# Nanobody mutants against a DUF5659 domain-containing protein

The surface covered by the nanobody combined a hydrophobic patch, formed by helices and neighboring strands, with a rim of charged side chains. It belonged to a DUF5659 domain-containing protein from the Microgenomates group, and the sequence used may represent just one domain. Nothing was measured experimentally, so all structures and binding effects here are computational predictions.

Target: MQNSDGESMKNIMPQEYKTKDLGESAALICKSARLLRLERQFDFFWFVFSDKKFCQKITDDYWYGELLVNAKSYQNALRTLKDRLFAQNQ

Starting nanobody: QVQLQESGGGLVQAGGSLRLSCAASAASLILDMMGWYRQAPGKERAAAAAANTDGSTRAADSVKGRFTISRDNAKNTVYLQMNSLKPEDTAVYYCAAFRFRGEVKMYWGQGTQVTVSS

Modelled complex:
Amino acid sequence: MQNSDGESMKNIMPQEYKTKDLGESAALICKSARLLRLERQFDFFWFVFSDKKFCQKITDDYWYGELLVNAKSYQNALRTLKDRLFAQNQ
Amino acid sequence: QVQLQESGGGLVQAGGSLRLSCAASAASLILDMMGWYRQAPGKERAAAAAANTDGSTRAADSVKGRFTISRDNAKNTVYLQMNSLKPEDTAVYYCAAFRFRGEVKMYWGQGTQVTVSS
């Protein structure tokens, strides 16, 4: 829950992390980030995860080429995300 | 950018067959998943079947065993073989494609009408 006027409420509750990148999303899943939902924006999709700070640490490592994941787990995460994308209604 | 052109729709009697084709005009882009969605009158557009570049496929339970999807990567073309058609398969069938490199992006065709008479 967020307050639109900058109230301290958002500092009490964990913020969500959003990304449009499939590979980054699969990496987050491999590191046990919790995928909450997919959100459609026209012809793009946001992958929405809980715990923004946790996700940011993982995604920093991912984009700098430092993140290590189990190869089979990464492939399974990709398959799961593609299944979810396929199942989305227009 | 990416254009998807469907063909093969039409009128067919129940129990009949149709084959849909969708060609993509995006030679420089890899379309990681291509497939078909359908929208029956008064209903939301729903997934029917899709094929990835590696040959793996997905299909909705409602069409498994009756619809077969295939793909020709060299032609950027996906095909939907529809057998044992039922009146409830009547819908506009839309070709769709996903690009998974970087941000996930989805592309749509104009749709082709399939009408199954009883």
């Amino acid at each position: 829950m967020q307050n639109s006027d900058g109230e301290s409420m958002k500092n009490i509750m964990p913020q969500e992390y959003k990304t449009k990148d499939l590979g980054e999303s699969a990496a987050l899943i491999c590191k046990s980030a919790r995928l909450l939902r997919l959100e459609r924006q026209f012809d793009f999709f946001w992958f929405v995860f809980s715990d923004k700070k946790f996700c940011q640490k993982i995604t920093d490592d991912y984009w700098y080429g430092e993140l290590l994941v189990n190869a089979k787990s990464y492939q399974n995460a990709l398959r799961t995300l593609k299944d979810r994308l396929f199942a989305q209604n227009q | 950018q990416v254009q998807l052109q469907e063909s093969g729709g039409g009128l067919v009697q129940a129990g009949g067959s149709l084959r849909l084709s969708c060609a993509a005009s995006a030679a420089s882009l890899i379309l990681d998943m291509m497939g078909w969605y359908r929208q029956a009158p008064g209903k939301e557009r729903a997934a029917a079947a899709a094929a990835n570049t590696d040959g793996s496929t997905r299909a909705a339970d409602s069409v498994k065993g009756r619809f077969t999807i295939s793909r020709d990567n060299a032609k950027n073309t996906v095909y939907l073989q529809m057998n044992s058609l039922k009146p409830e398969d009547t819908a506009v069938y839309y070709c769709a494609a996903f690009r998974f490199r970087g941000e996930v992006k989805m592309y749509w065709g104009q749709g082709t009408q399939v009408t199954v008479s009883s």

Numbering runs sequentially along each chain, with no antibody scheme. Initially, the binder's Met33, Ala47 and Ala50 surrounded target Phe86, while its CDR3 loop reached across target Leu22 and Leu85 to the strand bearing Phe44, Phe45 and Phe47. Each mutant was built from and compared with the baseline, the best design up to that point. All mutations were in the binder.

## Mutant 1

Our calculations indicated that Phe100Gln + Glu103Lys + Val104Trp strongly disfavored complex formation. In CDR3, Phe100 had rested against target Leu22, Lys82 and Leu85, Glu103 against Lys20 and Phe44, and Val104 against Leu22, Phe47 and Leu85. No reliable binding mode emerged. Polar glutamine and bulky tryptophan may both have suited this hydrophobic patch poorly.

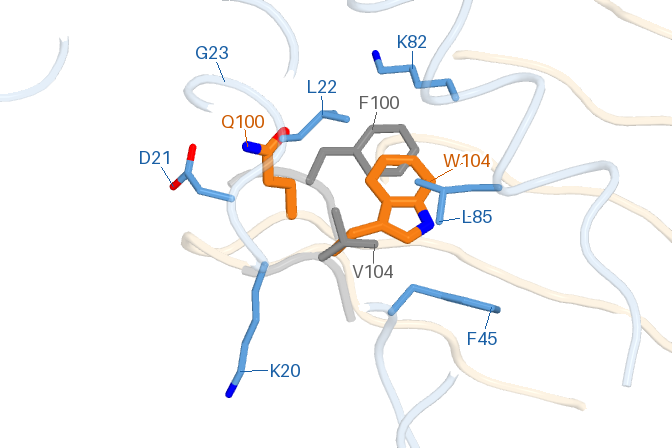
Val104Trp and Phe100Gln near target Lys20, Leu22, Lys82 and Leu85, with old side chains gray, new ones orange and target residues blue. Only one of the repeated predictions is pictured each time, with dashes for its possible hydrogen bonds; some don't hold up in repeat predictions, and the text doesn't count them.

## Mutant 2

The Ala59Gly + Phe98Leu + Phe100Asn mutant was predicted to bind much worse, and could not be placed with confidence. Ala59 in CDR2 had only grazed target Phe86, whereas both phenylalanines had covered target Leu85. Removing the two rings seemed the likelier cause.

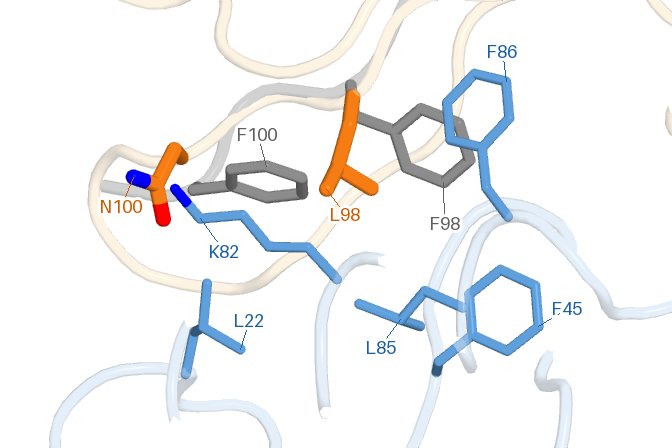
Phe98Leu and Phe100Asn beside target Leu22, Lys82, Leu85 and Phe86.

## Mutant 3

With Phe98Tyr + Gly102Asn + Met106Gln, the binder likely ranked alongside the baseline. Tyr98 stayed on target Leu85, hydrogen-bonded to its backbone and reached Phe45. Gln106 preserved methionine's contacts with target Asp43 and Phe45 and added a hydrogen bond to Arg40, while Asn102 remained peripheral. The extra bonds may only have repaid the cost of taking polar groups out of water.

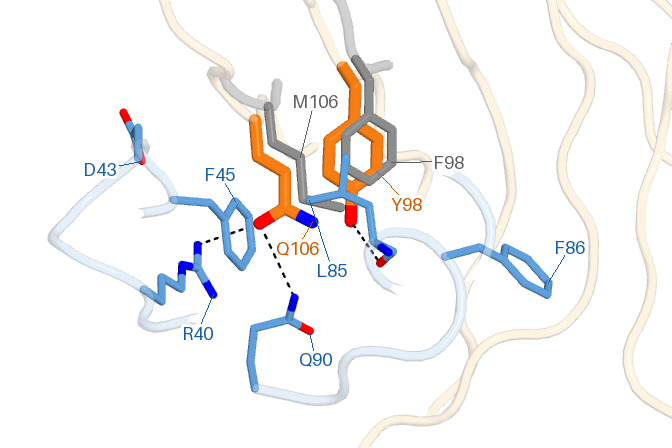
Met106Gln and Phe98Tyr with target Arg40, Asp43, Phe45 and Leu85.

## Mutant 4

Phe100Gly was calculated to disfavor complex formation heavily, leaving no dependable model of the complex. This single mutation showed that the position mattered in its own right. Glycine presumably left target Leu22, Leu85 and the hydrocarbon stem of Lys82 uncovered, and may also have loosened CDR3.

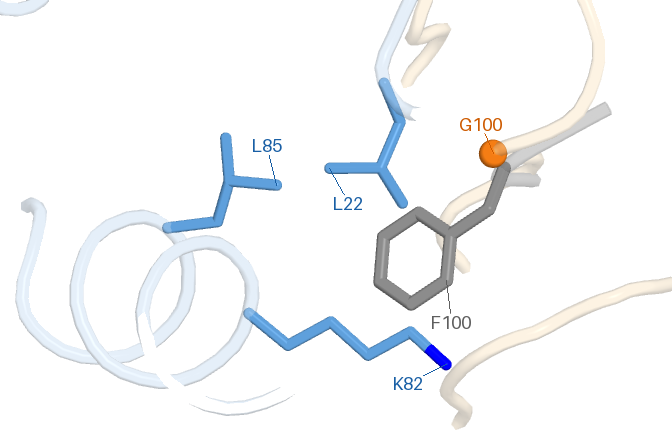
Phe100Gly facing target Leu22, Lys82 and Leu85.

## Mutant 5

For Arg58Glu + Phe98Leu + Phe100Met, the prediction was far weaker binding, with no trustworthy placement. Arg58 in CDR2 had formed a salt bridge with target Asp83, which glutamate would be expected to repel. Both rings over target Leu85 were also removed, so the charge reversal could not be singled out.

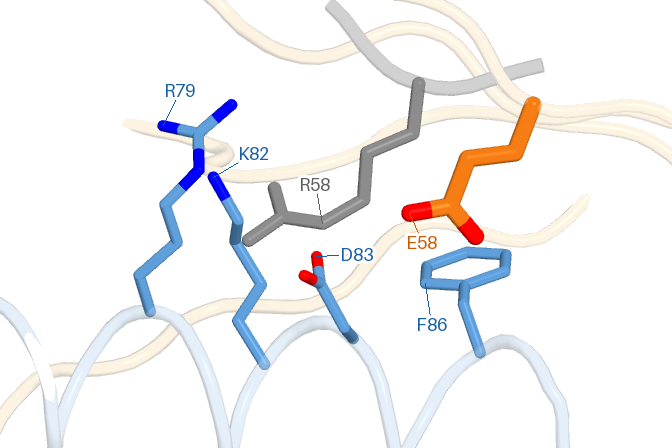
Arg58Glu near target Arg79, Lys82, Asp83 and Phe86.

## Mutant 6

With Glu103Ala, the binder's predicted binding ranked above the baseline. Alanine touched target Lys20 and Phe44 just as glutamate had, while binder Arg58 lost its hydrogen bond to target Arg79 and its packing on Asp83. These contacts did not explain the gain, although removing a negative charge near target Asp21 may have helped. This mutant became the baseline.

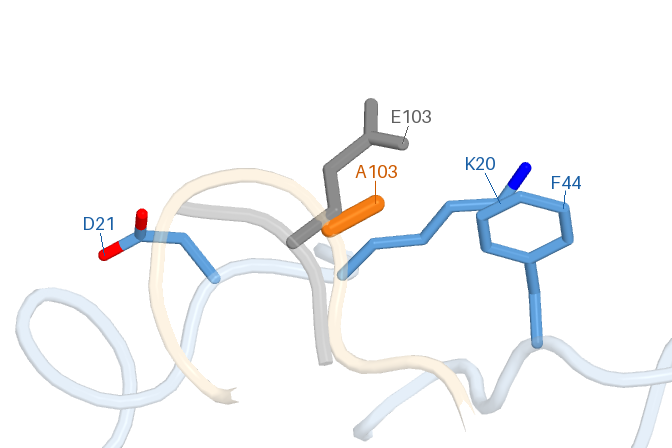
Glu103Ala beside target Lys20, Asp21 and Phe44.

## Mutant 7

Our calculations indicated that Phe98Leu disfavored complex formation. Phenylalanine had packed against target Leu85, but leucine only brushed it and Phe45. New contacts from binder Met33 to target Lys82 and binder Glu44 to target Asn89 did not compensate. Hydrophobicity alone seemed insufficient without the reach of a ring.

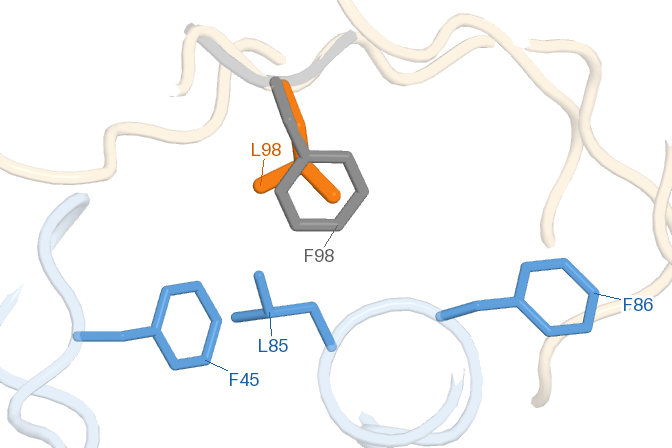
Phe98Leu among target Phe45, Leu85 and Phe86.

## Mutant 8

The Asn52Ser + Phe98Met + Val104Gly mutant was expected to bind far worse, and its position on the target was uncertain. Asn52 in CDR2 had hardly contacted target Lys82. Val104, however, had nestled among target Leu22, Phe47 and Leu85 while pairing with the backbones of Lys20 and Phe45. Removing its side chain along with the Phe98 ring probably hollowed out the interface.

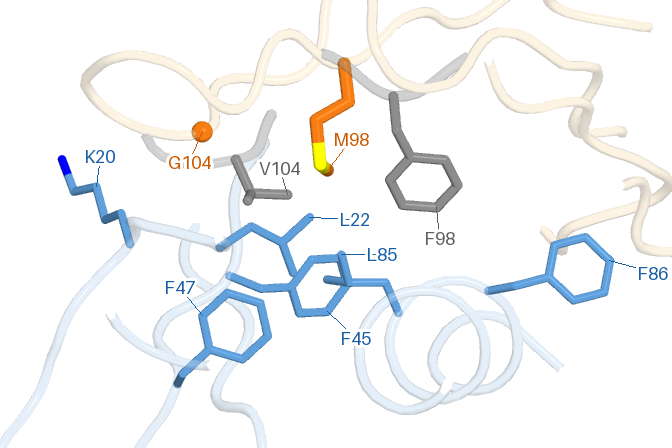
Val104Gly and Phe98Met near target Leu22, Phe45, Phe47 and Leu85.

## Mutant 9

With Arg99Thr + Gly102Arg + Met106Gly, the binder likely ranked level with the baseline. Positions 99 and 102 made little target contact before or after. Gly106 gave up methionine's packing on target Phe45 but kept the backbone hydrogen bond to Asp43. Binder Val104 picked up contact with Phe45, perhaps offsetting the loss.

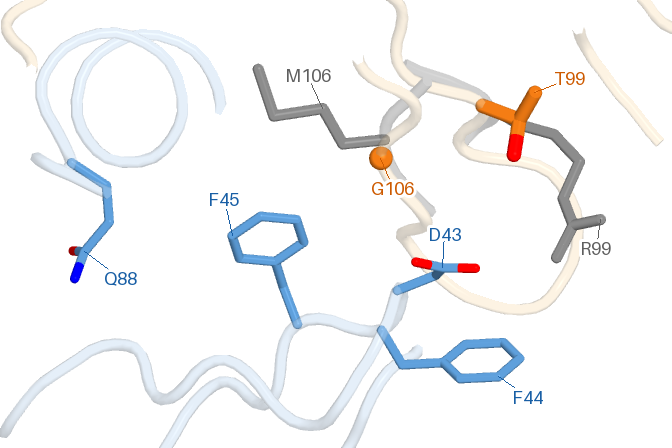
Met106Gly and Arg99Thr with target Asp43, Phe44 and Phe45.

## Mutant 10

Arg99Lys + Phe100Ile + Gly102Asp was computed to disfavor complex formation sharply. Ile100 still met target Leu22 and Lys82 but no longer Leu85, and binder Val104 slipped off Leu22. Lys99 made no lasting contact, while Asp102 put a negative charge near target Asp21. Poorer packing and repulsion could both have contributed.

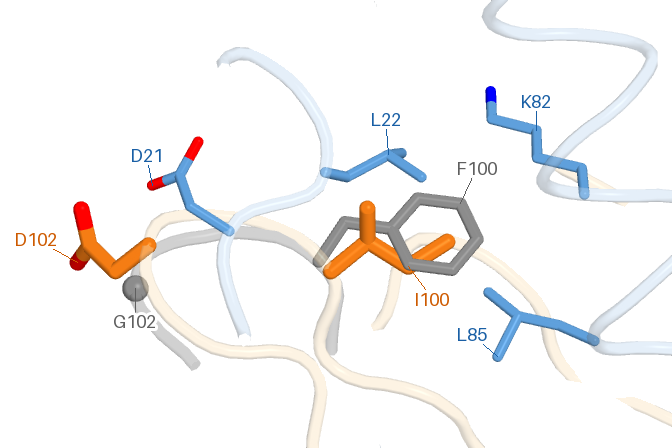
Phe100Ile and Gly102Asp near target Asp21, Leu22, Lys82 and Leu85.

## Mutant 11

The Arg58Leu mutant was predicted to bind better. Leucine gave up the salt bridge to target Asp83 and the contact with Lys82, and lay against Asp83 and Phe86. In the framework, binder Glu44 gained a hydrogen bond to target Asn89, and binder Trp108 met target Gln90. The salt bridge appeared dispensable, and the benefit may have come from how the whole binder settled. This mutant became the baseline.

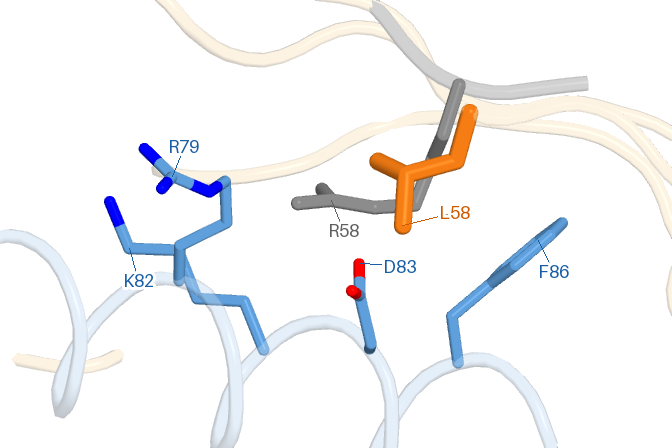
Arg58Leu alongside target Arg79, Lys82, Asp83 and Phe86.

## Mutant 12

With Arg99Lys + Phe100Tyr + Gly102Val, the binder likely ranked far below the baseline. Tyr100 retained phenylalanine's contacts with target Leu22, Lys82 and Leu85, and the other two positions stayed peripheral, so the contacts offered no explanation. A poorly accommodated hydroxyl or a loop strained by branched Val102 were possibilities.

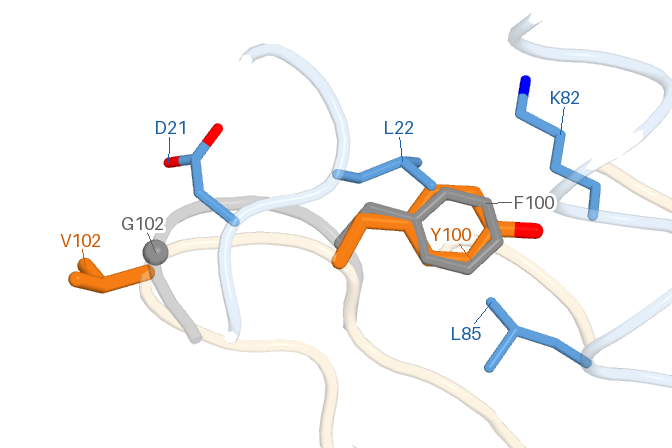
Phe100Tyr and Gly102Val near target Asp21, Leu22, Lys82 and Leu85.

## Mutant 13

Our calculations indicated that Thr57Ile + Lys105Arg + Met106Lys favored complex formation. The backbone of Ile57 in CDR2 gained a hydrogen bond to target Arg79. Arg105 kept lysine's packing on target Asp43 and Phe44 and restored a salt bridge to Asp43 seen in the starting design.

Lys106 retained methionine's contacts with target Asp43 and Phe45, and added hydrogen bonds to the backbones of Gln88 and Gln90. Its long stem and charged tip plausibly suited this boundary between hydrophobic and polar surface. All three mutations entered the baseline, their separate contributions unknown.

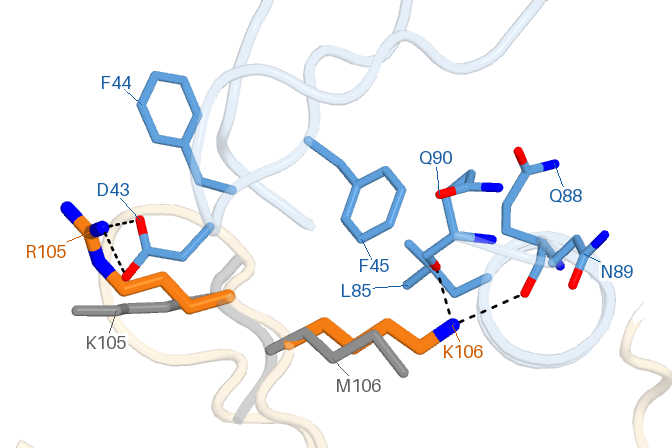
Met106Lys and Lys105Arg with target Asp43, Phe44, Phe45, Gln88 and Gln90.

## Mutant 14

For Ala50Tyr + Phe98Ile + Phe100Ile, the prediction was much weaker binding. Tyr50 in CDR2 stayed against target Phe86 and hydrogen-bonded to Asp83, but binder Met33 lost contact with Phe86. Ile98 still touched target Leu85, while Ile100 retained only Leu22. The new hydrogen bond apparently could not make up for the lost packing.

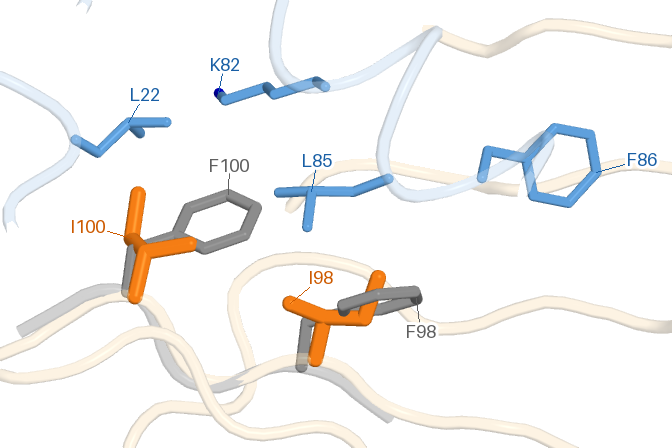
Phe100Ile and Phe98Ile beside target Leu22, Lys82, Leu85 and Phe86.

## Mutant 15

With Leu31Ile, the binder likely ranked alongside the baseline. Neither side chain at this CDR1 position consistently touched the target, which probably explained the tolerance. Nearby binder Met33 lost its packing on target Phe86 at no evident cost.

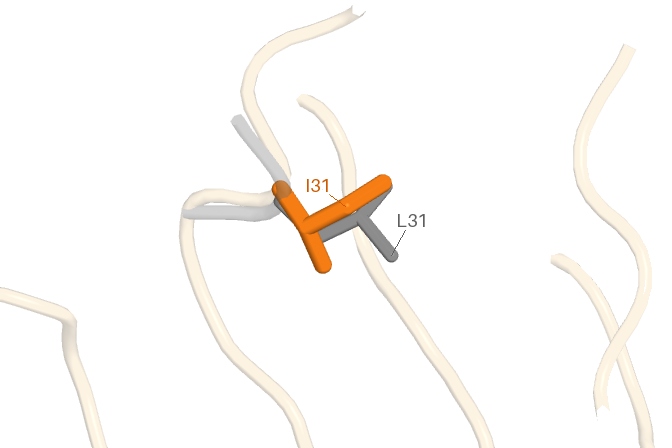
Leu31Ile, with no target residue near enough to draw.

## Mutant 16

Asn52Leu + Arg101Gly + Gly102Lys was calculated to favor complex formation. Leu52 packed against target Lys82, which asparagine had merely skimmed, plausibly using the lysine's nonpolar stem. Position 101 stayed off the target, and Lys102 only grazed Lys20 and Asp21.

The rest of CDR3 adjusted: the Lys106 backbone gained a hydrogen bond to target Arg40, while Phe100 left target Leu85 and Val104 lost its backbone bond to target Lys20. No one mutation could be credited, and the three were carried forward together.

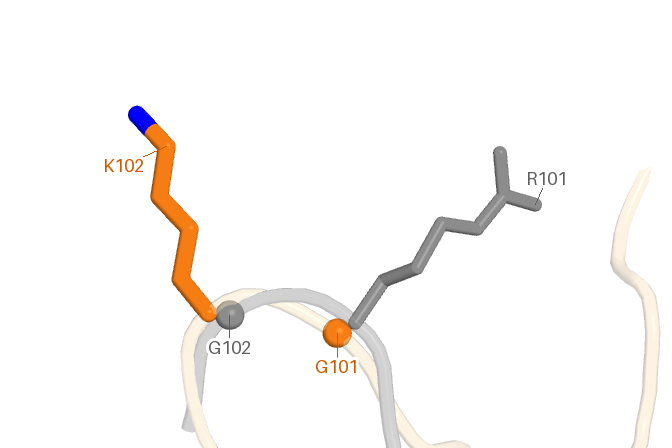
Gly102Lys and Arg101Gly, with no target residue within drawing range.

## Mutant 17

The Leu58Arg mutant was predicted to bind about as well as the baseline. Arginine traded leucine's packing on target Arg79 and Asp83 for the Asp83 salt bridge and stayed on Phe86, while binder Phe100 regained target Leu85. Leucine's earlier advantage thus seemed to depend on the surrounding sequence. Leu58 was retained.

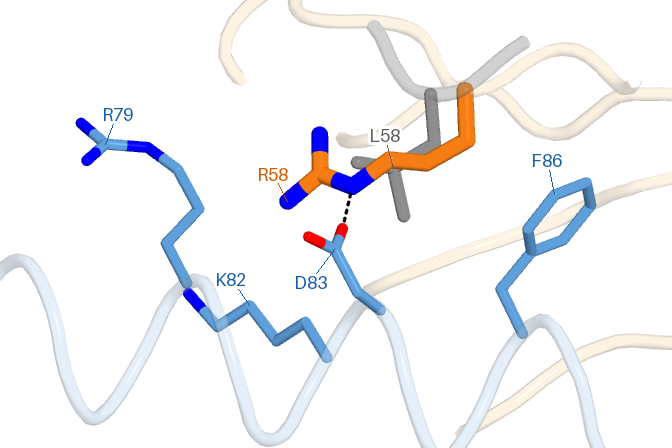
Leu58Arg beside target Arg79, Lys82, Asp83 and Phe86.

## Mutant 18

With Leu58Ala, predicted binding ranked level with the baseline. Alanine lost contact with target Arg79 and Asp83 but still touched Phe86. In this background, neither a long side chain nor a salt bridge appeared necessary. The baseline was unchanged.

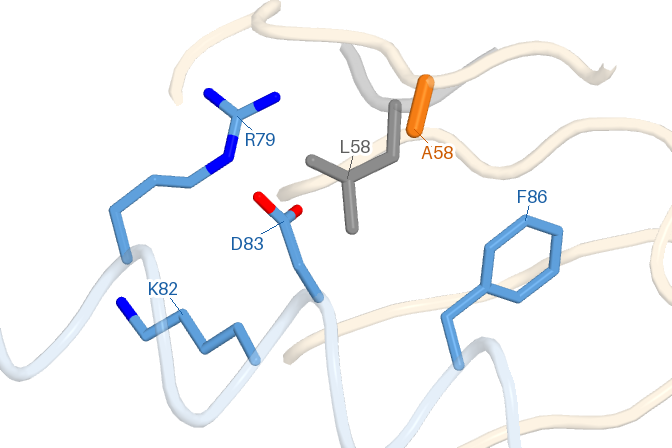
Leu58Ala facing target Arg79, Lys82, Asp83 and Phe86.

## Mutant 19

Our calculations indicated that Phe98Ile + Arg105Glu + Lys106Val strongly disfavored complex formation. Ile98 shifted from target Leu85 to Asn89. Glu105 lost the salt bridge and scarcely touched target Asp43, as expected for like charges. Val106 still met target Phe45 but lacked lysine's hydrogen bonds to Arg40, Asp43, Gln88 and Gln90. Any of these losses could have contributed.

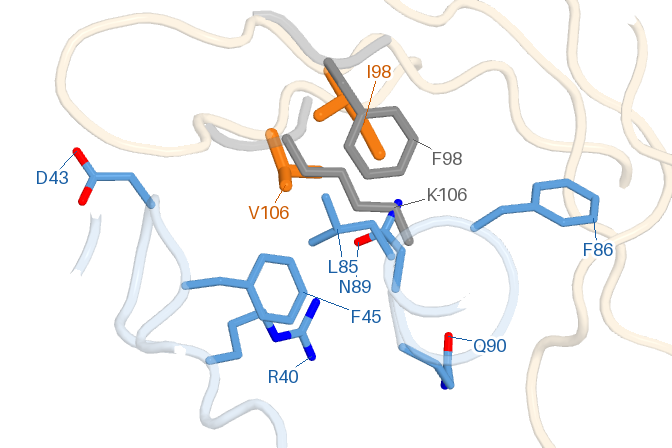
Lys106Val and Phe98Ile near target Arg40, Asp43, Phe45, Leu85 and Asn89.

## Final design

The best design was mutant 16, which carried Asn52Leu + Thr57Ile + Arg58Leu + Arg101Gly + Gly102Lys + Glu103Ala + Lys105Arg + Met106Lys. Its predicted binding ranked far above that of the starting nanobody, and its interface was modelled with confidence.

Final nanobody: QVQLQESGGGLVQAGGSLRLSCAASAASLILDMMGWYRQAPGKERAAAAAALTDGSILAADSVKGRFTISRDNAKNTVYLQMNSLKPEDTAVYYCAAFRFGKAVRKYWGQGTQVTVSS

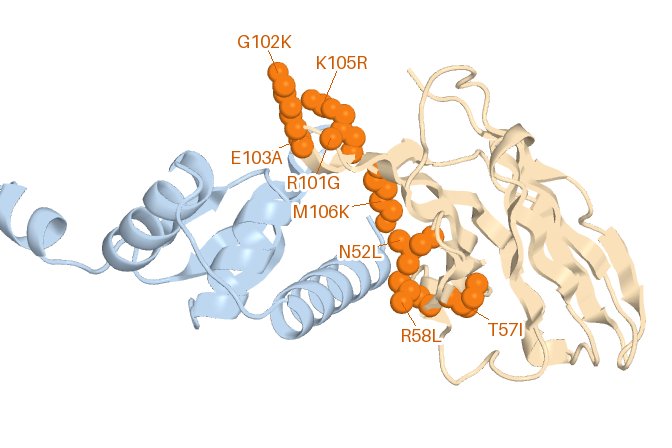
The final complex, with the target pale blue, the binder pale orange and side chains differing from the start as orange spheres.

## What the target wanted from a binder

The predictions favored a hydrophobic CDR3 center, with binder Phe100 on target Leu22 and Lys82, an aromatic ring at 98 over target Leu85, and compact Val104 against target Phe47 and Leu85. The evidence was firmest for 98 and 100, which were each mutated alone. Target Phe86 remained enclosed by binder Met33, Tyr37, Ala47, Ala50 and Leu58.

At the rim, the predictions favored alanine over glutamate at binder position 103. They also favored designs with Arg105 facing target Asp43, Lys106 reaching the target's C-terminal backbone and Leu52 on target Lys82, although these arrived only in combinations. Position 58 ultimately accepted leucine, arginine or alanine.

The changes to avoid, according to the predictions, were replacing Phe100 or removing the ring at 98. More tentatively, since they always accompanied those changes, the same applied to glycine or tryptophan at 104 and to acidic side chains near target Asp21, Asp43 or Asp83.